Changes to a nanobody against a glutaredoxin domain-containing protein

The target was a eukaryotic glutaredoxin domain-containing protein.

Target sequence: MARATVLFSVLGTSAAFRGPALAHTRRAVVSASTTFSVEEAIKAKDVVVFSKSFCPFCAKTKSLFKSLEVDADIHELDQRDDGPDIQAELKELTGQSTVPNVFIKGQHLGGNDDTQKAHSSGKLAEMLA

Starting nanobody, numbered sequentially along the chain: DVQLVESGGGLVQPGGSLRLSCAASESLARYPIMAWYRQGPGEQRELVAVIIGNILISYADSVKGRFTISRDNAKNMVYLLMSNLRPEDTAVYYCNRNRRGPWGQGTQVTVSS

Backbone model:
Amino acid sequence: MARATVLFSVLGTSAAFRGPALAHTRRAVVSASTTFSVEEAIKAKDVVVFSKSFCPFCAKTKSLFKSLEVDADIHELDQRDDGPDIQAELKELTGQSTVPNVFIKGQHLGGNDDTQKAHSSGKLAEMLA
Amino acid sequence: DVQLVESGGGLVQPGGSLRLSCAASESLARYPIMAWYRQGPGEQRELVAVIIGNILISYADSVKGRFTISRDNAKNMVYLLMSNLRPEDTAVYYCNRNRRGPWGQGTQVTVSS
């Protein structure tokens, strides 16, 4: 007797809504464990810079942190497939769509101009402290 | 985790001087950002001074011109030279790698006539 199998389409929620017993029995578990998280990244290191490898202002920002001998966690968005998604998420979080996009101890600092100004005024050192 | 031991505190009169020392259990070359903090009675711990490598130093406004932070990576030491001390400088002083625990016991500084 033919069994009426209703594909339960798992929509928009946990992987349990990812269709039925379906060939991929594990739904989007992978996305949670393998997906880059901007919010986790900005909290994990003292200095986090979202960058593009060809950008002159990004180069200036990276050079500043190198001169201070502070390790900067650099994310080159032009060298990642998810780069545009990350940049869109950064705009949602901060209002800034441009690179470099700099975070200090989880706080949004801004771009190269903001970073250079914070350095010259002593604010960068205070934020790092 | 690096262990940090503060010392050099004590009772001094207003206008006096003290040098605080912070001894680290491992090489401070690995920790370019080091700072002194203080906590007065009933207050939150606040930044006093920060040193990044031997390159960048910043002070809280309340201590500028009176306090000097320095480091000696060869001896694994961070120092805070305090001059022209005031009663409001009374606090427990701590050194730390930019709030990245663990915190030491601190060293008490009491400025009183």
């Amino acid at each position: 007797m033919a069994r009426a199998t209703v594909l339960f389409s798992v929509l928009g929620t946990s992987a349990a809504f990812r269709g039925p017993a379906l060939a991929h029995t594990r739904r989007a578990v992978v996305s949670a464990s393998t997906t880059f998280s901007v919010e986790e990244a900005i909290k994990a290191k003292d200095v986090v810079v979202f960058s593009k490898s060809f950008c002159p202002f990004c180069a200036k920002t990276k050079s500043l942190f190198k001169s201070l001998e502070v390790d900067a966690d650099i994310h080159e968005l032009d060298q990642r497939d998810d780069g545009p998604d990350i940049q869109a998420e950064l705009k949602e979080l901060t209002g800034q769509s441009t690179v470099p996009n700099v975070f200090i101890k989880g706080q949004h600092l801004g771009g190269n101009d903001d970073t250079q100004k914070a350095h010259s005024s002593g604010k960068l050192a205070e934020m790092l402290a | 985790d690096v262990q940090l031991v503060e010392s050099g505190g004590g009772l001094v009169q207003p206008g006096g001087s003290l040098r605080l020392s912070c001894a680290a259990s491992e090489s401070l070359a690995r920790y370019p950002i080091m700072a002194w903090y203080r906590q007065g009675p009933g207050e939150q711990r606040e930044l006093v001074a920060v040193i990044i490598g031997n390159i960048l130093i910043s002070y809280a406004d309340s201590v500028k011109g009176r306090f000097t932070i320095s480091r000696d990576n060869a001896k694994n030491m961070v120092y805070l030279l305090m001059s022209n001390l005031r009663p409001e400088d009374t606090a427990v002083y701590y050194c730390n790698r930019n709030r990245r625990g663990p915190w030491g016991q601190g060293t008490q500084v009491t400025v009183s006539s």

Every structure and effect reported here was computed by prediction, not measured.

1. With I33→Y + L56→I + R99→Y, the complex was predicted to form far less readily. Binder I33, in CDR1, had rested against target V70 and L128, and binder L56, in CDR2, against target L68, H119 and A125. R99, in CDR3, had only grazed the target. The mutant could not be placed reliably, so crowding by the tyrosines was just one possible cause. The starting design remained the baseline.

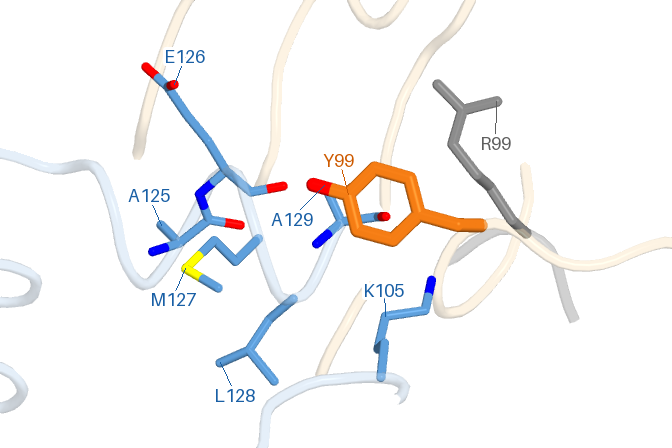
R99→Y overlaid on the baseline pose near target K105 and A129, with the old side chain gray, the new one orange and target residues blue. Dashes in these pictures mark polar contacts in a single prediction; only those that persist from model to model count as bonds in the text.

2. Under V50→N + L56→K + N98→Y, the modelled interface became far weaker, with no dependable arrangement. Binder V50 had covered target A125 and A129, while binder N98 had hydrogen-bonded to target D46, K105 and the L128 backbone. Polar groups at 50 and 56 may have suited their largely nonpolar surroundings poorly, and tyrosine may have crowded position 98.

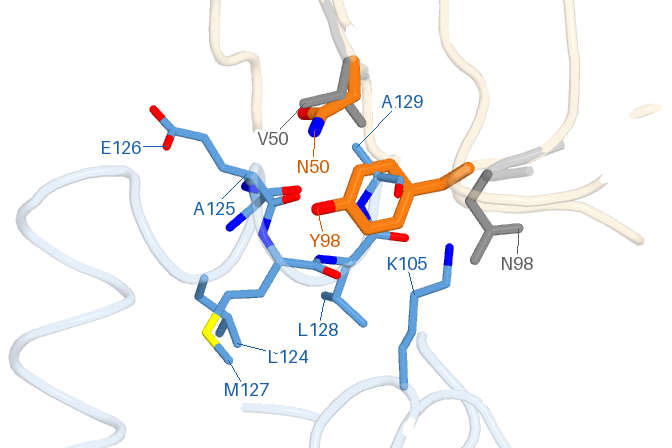
N98→Y + V50→N overlaid on the baseline pose near target K105, A125, L128 and A129.

3. The P32→K + R100→K mutant performed far worse than the baseline in prediction, and its position was uncertain. Binder P32 had only brushed target E69, but binder R100 had formed a salt bridge with target D46. Lysine kept the charge without arginine's reach or forked hydrogen-bonding group. Removing proline might also have loosened CDR1.

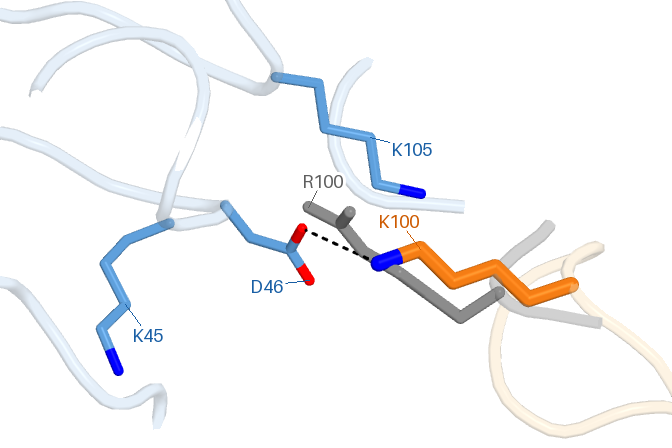
R100→K beside target K45, D46 and K105.

4. For R99→K + R100→N, predicted binding deteriorated sharply, and no reliable complex emerged. Binder R99 had made little contact, so the likelier cause lay at 100, where a short, neutral asparagine could not reproduce the salt bridge to target D46.

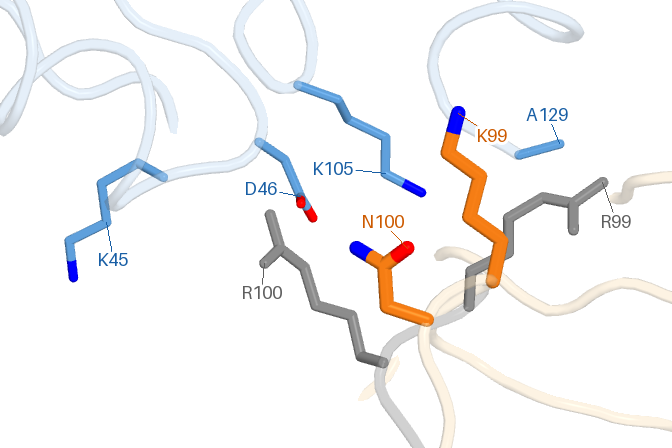
R100→N + R99→K overlaid on the baseline pose near target K45, D46, K105 and A129.

5. With I55→V + L56→S, the complex was predicted to form more readily. Binder V55 still lay against target L68 but no longer against E69, and binder S56 only skimmed the patch that leucine had covered. Elsewhere, binder P32 settled against target E69, and binder S58 gained a hydrogen bond to the backbone of target G122. Smaller CDR2 side chains may have let neighbouring residues seat better. This mutant became the baseline.

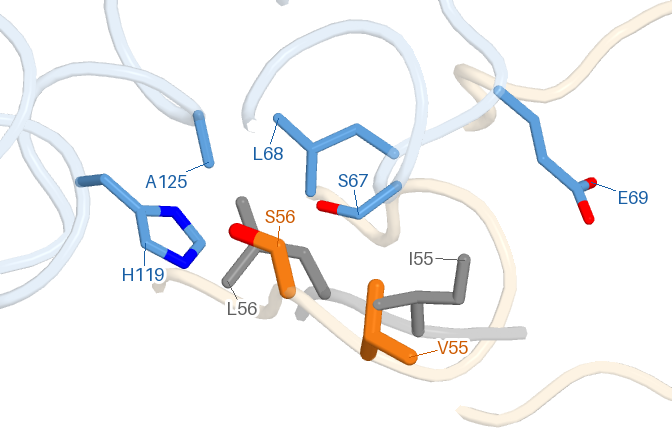
L56→S + I55→V beside target L68, E69, H119 and A125.

6. Under I33→V + R100→K, the computed interface became weaker. Binder V33 reached target L128 but no longer V70, and binder K100 found no lasting partner. Binder N98 lost its bonds to target D46 and K105, and binder V55 left target L68, although binder S58 gained a bond to target E126. Losing the salt bridge plausibly unsettled the neighbouring contacts.

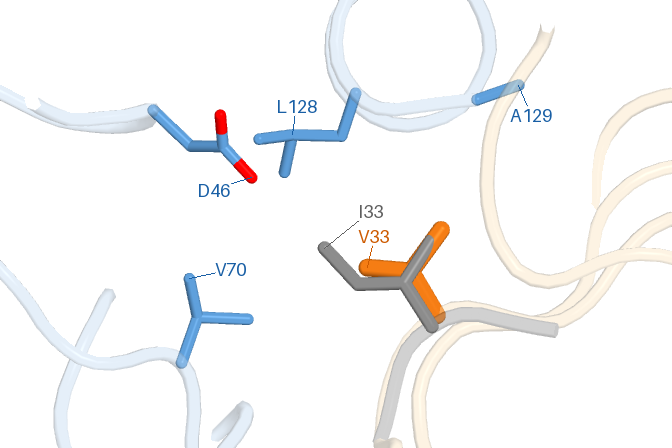
I33→V beside target D46, V70, L128 and A129.

7. The P32→R + I52→V + N98→E mutant was predicted to perform far worse than the baseline. Binder P32 had lain against target E69 and V70, and binder I52 against target L68, A125 and L128. No trustworthy structure showed what replaced these contacts. Glutamate at 98 might have been repelled by target D46, though its effect was not isolated.

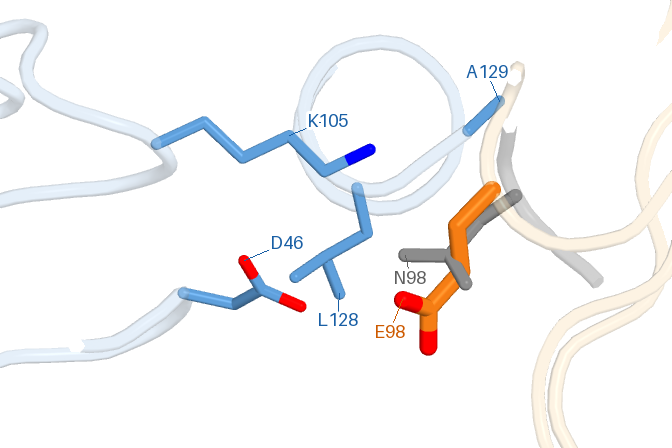
N98→E beside target D46, K105, L128 and A129.

8. For P32→S + I33→V + I52→T, expected binding deteriorated greatly, leaving the nanobody's placement unresolved. All three side chains became smaller, and two gained hydroxyl groups. Together they may have offered too little nonpolar surface to target L68, V70 and L128.

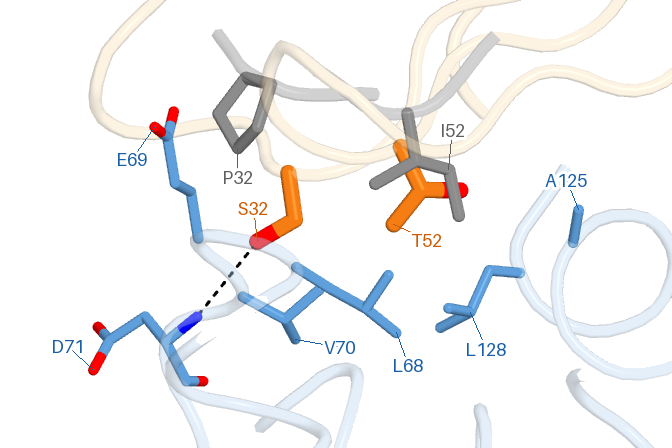
I52→T + P32→S beside target L68, E69, V70, A125 and L128.

9. With P32→E + V50→M + N98→W, the complex was expected to form far less readily, and its geometry was uncertain. Glutamate would have brought a like charge near target E69. Methionine and tryptophan may have been too large for the spaces that valine and asparagine had occupied beside target A129.

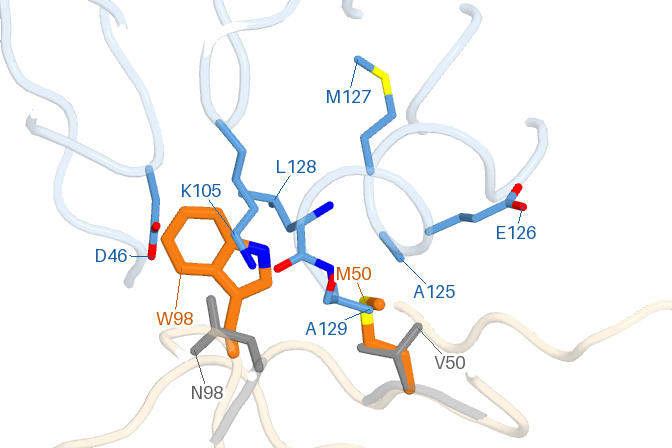
N98→W + V50→M overlaid on the baseline pose near target D46, K105, A125 and A129.

10. Under S56→G + R100→N, the predicted interface became much weaker. Binder G56, like serine, made only glancing contact, while binder N100 lost the salt bridge. Target D46 also lost its bond to binder N98, and binder I33 and V55 parted from target V70 and L68, respectively. The resemblance to mutant 6 suggested that arginine helped hold the wider interface in place.

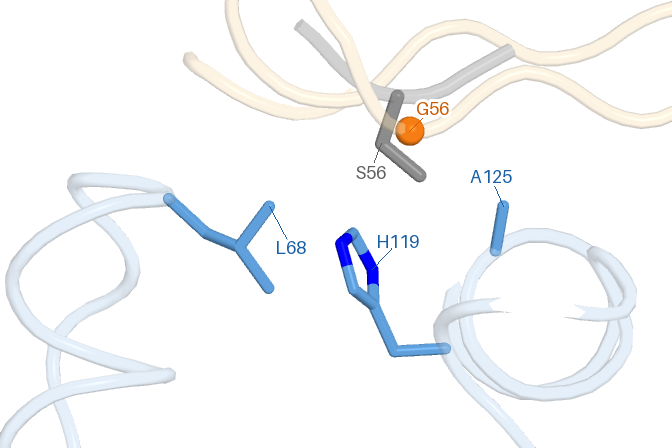
S56→G beside target L68, H119 and A125.

11. The S56→T + N98→A mutant fell below the baseline in predicted performance. Binder T56 now pressed on target L68, but binder V55 lost that contact and binder I52 left target L128. Binder A98 kept its backbone bond to target K105 and its contact with A129, without the bonds to D46 and L128. Either the altered CDR2 packing or the change at 98 could have been responsible.

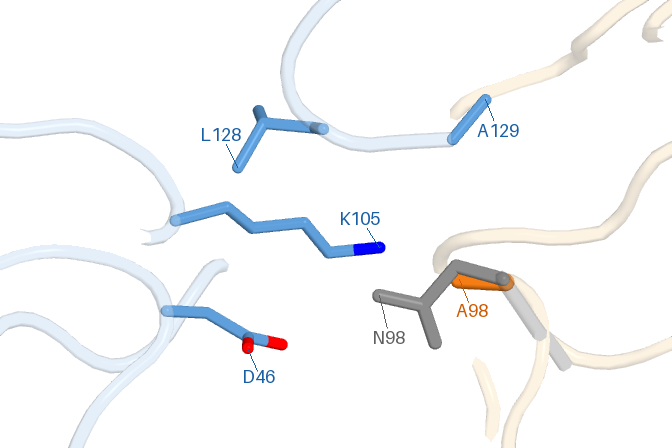
N98→A beside target D46, K105, L128 and A129.

12. For S58→Y + N98→Q, modelled binding deteriorated. Binder Q98 preserved asparagine's contacts. Binder Y58 lay across target G122 and E126 but lacked serine's hydrogen bond to the G122 backbone, and binder I52 slipped off target L128. This pointed tentatively to the bulky ring as the cause.

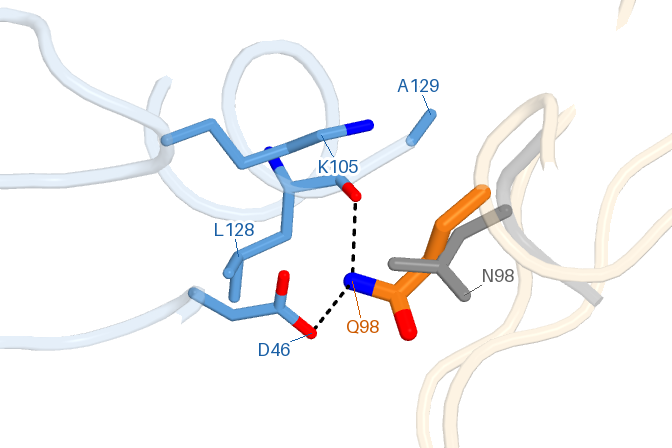
N98→Q beside target D46, K105, L128 and A129.

13. With I52→N + S56→Y, the complex was predicted to form far less readily and had no well-defined arrangement. Asparagine would have set a polar amide against nonpolar target L68, A125 and L128. Tyrosine may also have crowded a site that serine had only skimmed.

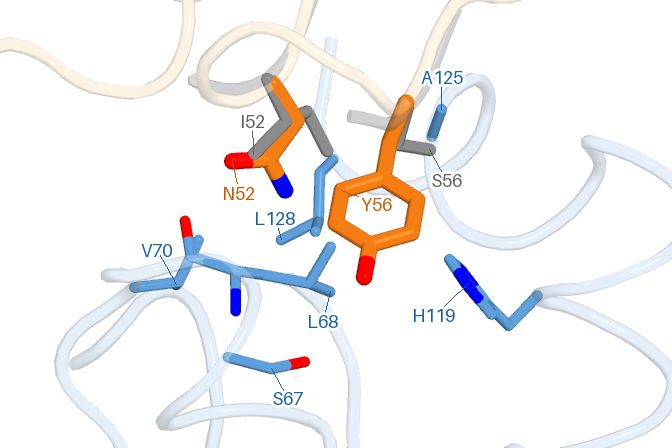
I52→N + S56→Y overlaid on the baseline pose near target L68, H119, A125 and L128.

14. Under S56→T + N98→R, the computed interface became far weaker and could not be reliably defined. Threonine with alanine at 98 had cost less in mutant 11, which implicated arginine in the further loss. Its long, positive side chain may have fitted poorly beside target K105.

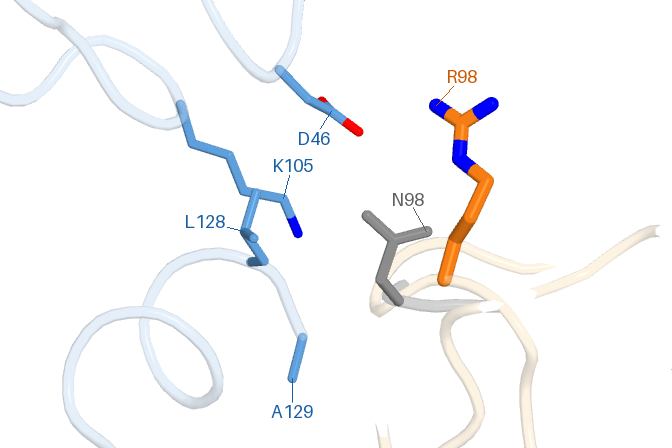
N98→R beside target D46, K105, L128 and A129.

15. The I33→V + G53→S + R99→S mutant was predicted to outperform the baseline. Where glycine had made no lasting contact, binder S53 hydrogen-bonded to the backbone of target L68, and binder S58 gained a bond to target E126. Binder V33 kept target L128 but not V70, binder S99 stayed peripheral, and binder N98 lost its bond to target L128. The bond from S53 was a plausible contributor, though no change was tested alone. All three were carried forward.

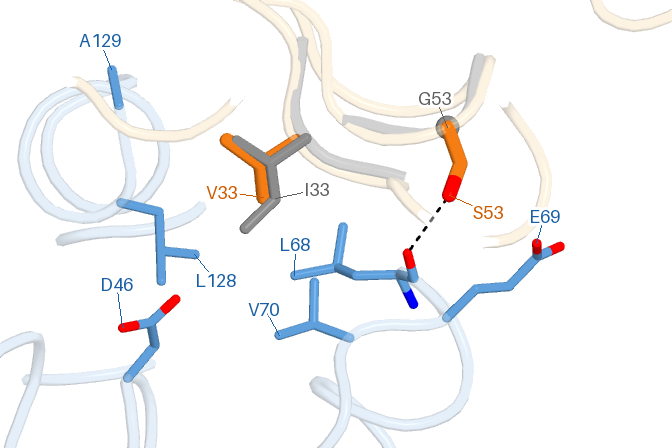
I33→V + G53→S beside target L68, E69, V70 and L128.

16. For I52→V + N98→G, predicted binding improved. Binder V52 retained target L68 and A125 but gave up L128. Binder G98 lost the bond to target D46 while keeping the backbone bond to K105, which needed no side chain. These losses did not explain the gain. Both changes were kept.

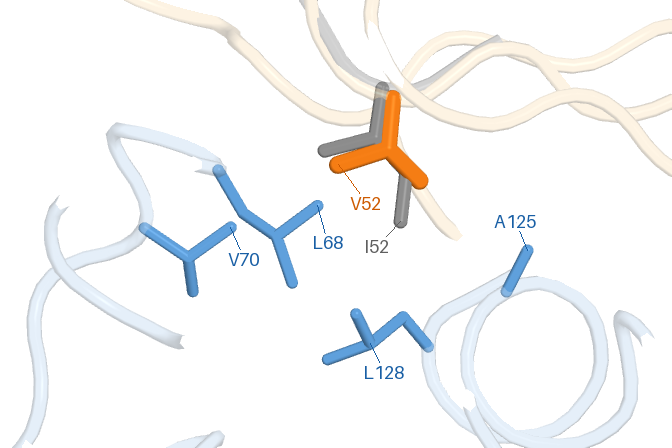
I52→V beside target L68, V70, A125 and L128.

Mutant 16 was the best design overall, with a confidently modelled interface and far better predicted performance than the start. It carried I33→V + I52→V + G53→S + I55→V + L56→S + N98→G + R99→S.

Final sequence: DVQLVESGGGLVQPGGSLRLSCAASESLARYPVMAWYRQGPGEQRELVAVIVSNVSISYADSVKGRFTISRDNAKNMVYLLMSNLRPEDTAVYYCNRGSRGPWGQGTQVTVSS

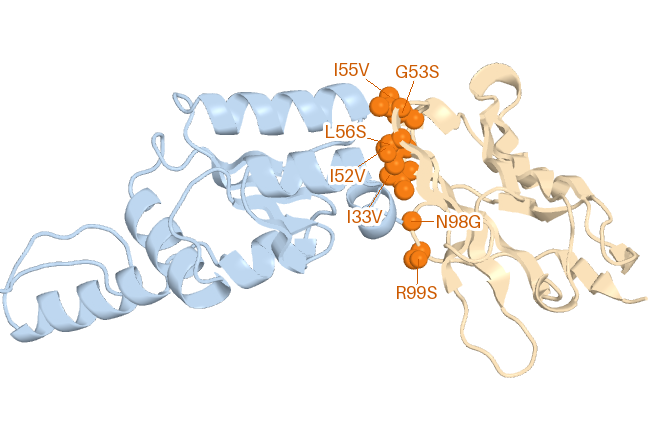
The whole final complex, with the target pale blue, the binder pale orange and side chains that differ from the start as orange spheres.

Against this target, the predictions favored compact nonpolar side chains. Valines at binder positions 33, 50, 52 and 55 together covered target L68, A125, L128 and A129. Binder P32 lay against target E69 and V70, and the binder's framework residue L47 against target E126 and A129.

Among polar contacts, they favored arginine at binder position 100, paired with target D46. Every mutant that replaced it fared worse, although each carried another change too. Serines at binder positions 53 and 58 supplied hydrogen bonds to the target's L68 backbone and E126. Glycine sufficed at binder position 98 for the backbone bond to target K105, and serine served at the peripheral binder positions 56 and 99.

The predictions disfavored combinations that put aromatic or charged residues at binder position 98, polar residues at 50 or 52, or tyrosine at 33, 56 or 58, as well as those that replaced binder P32. Because the changes came in groups, these preferences were better supported for the combinations than for any single residue.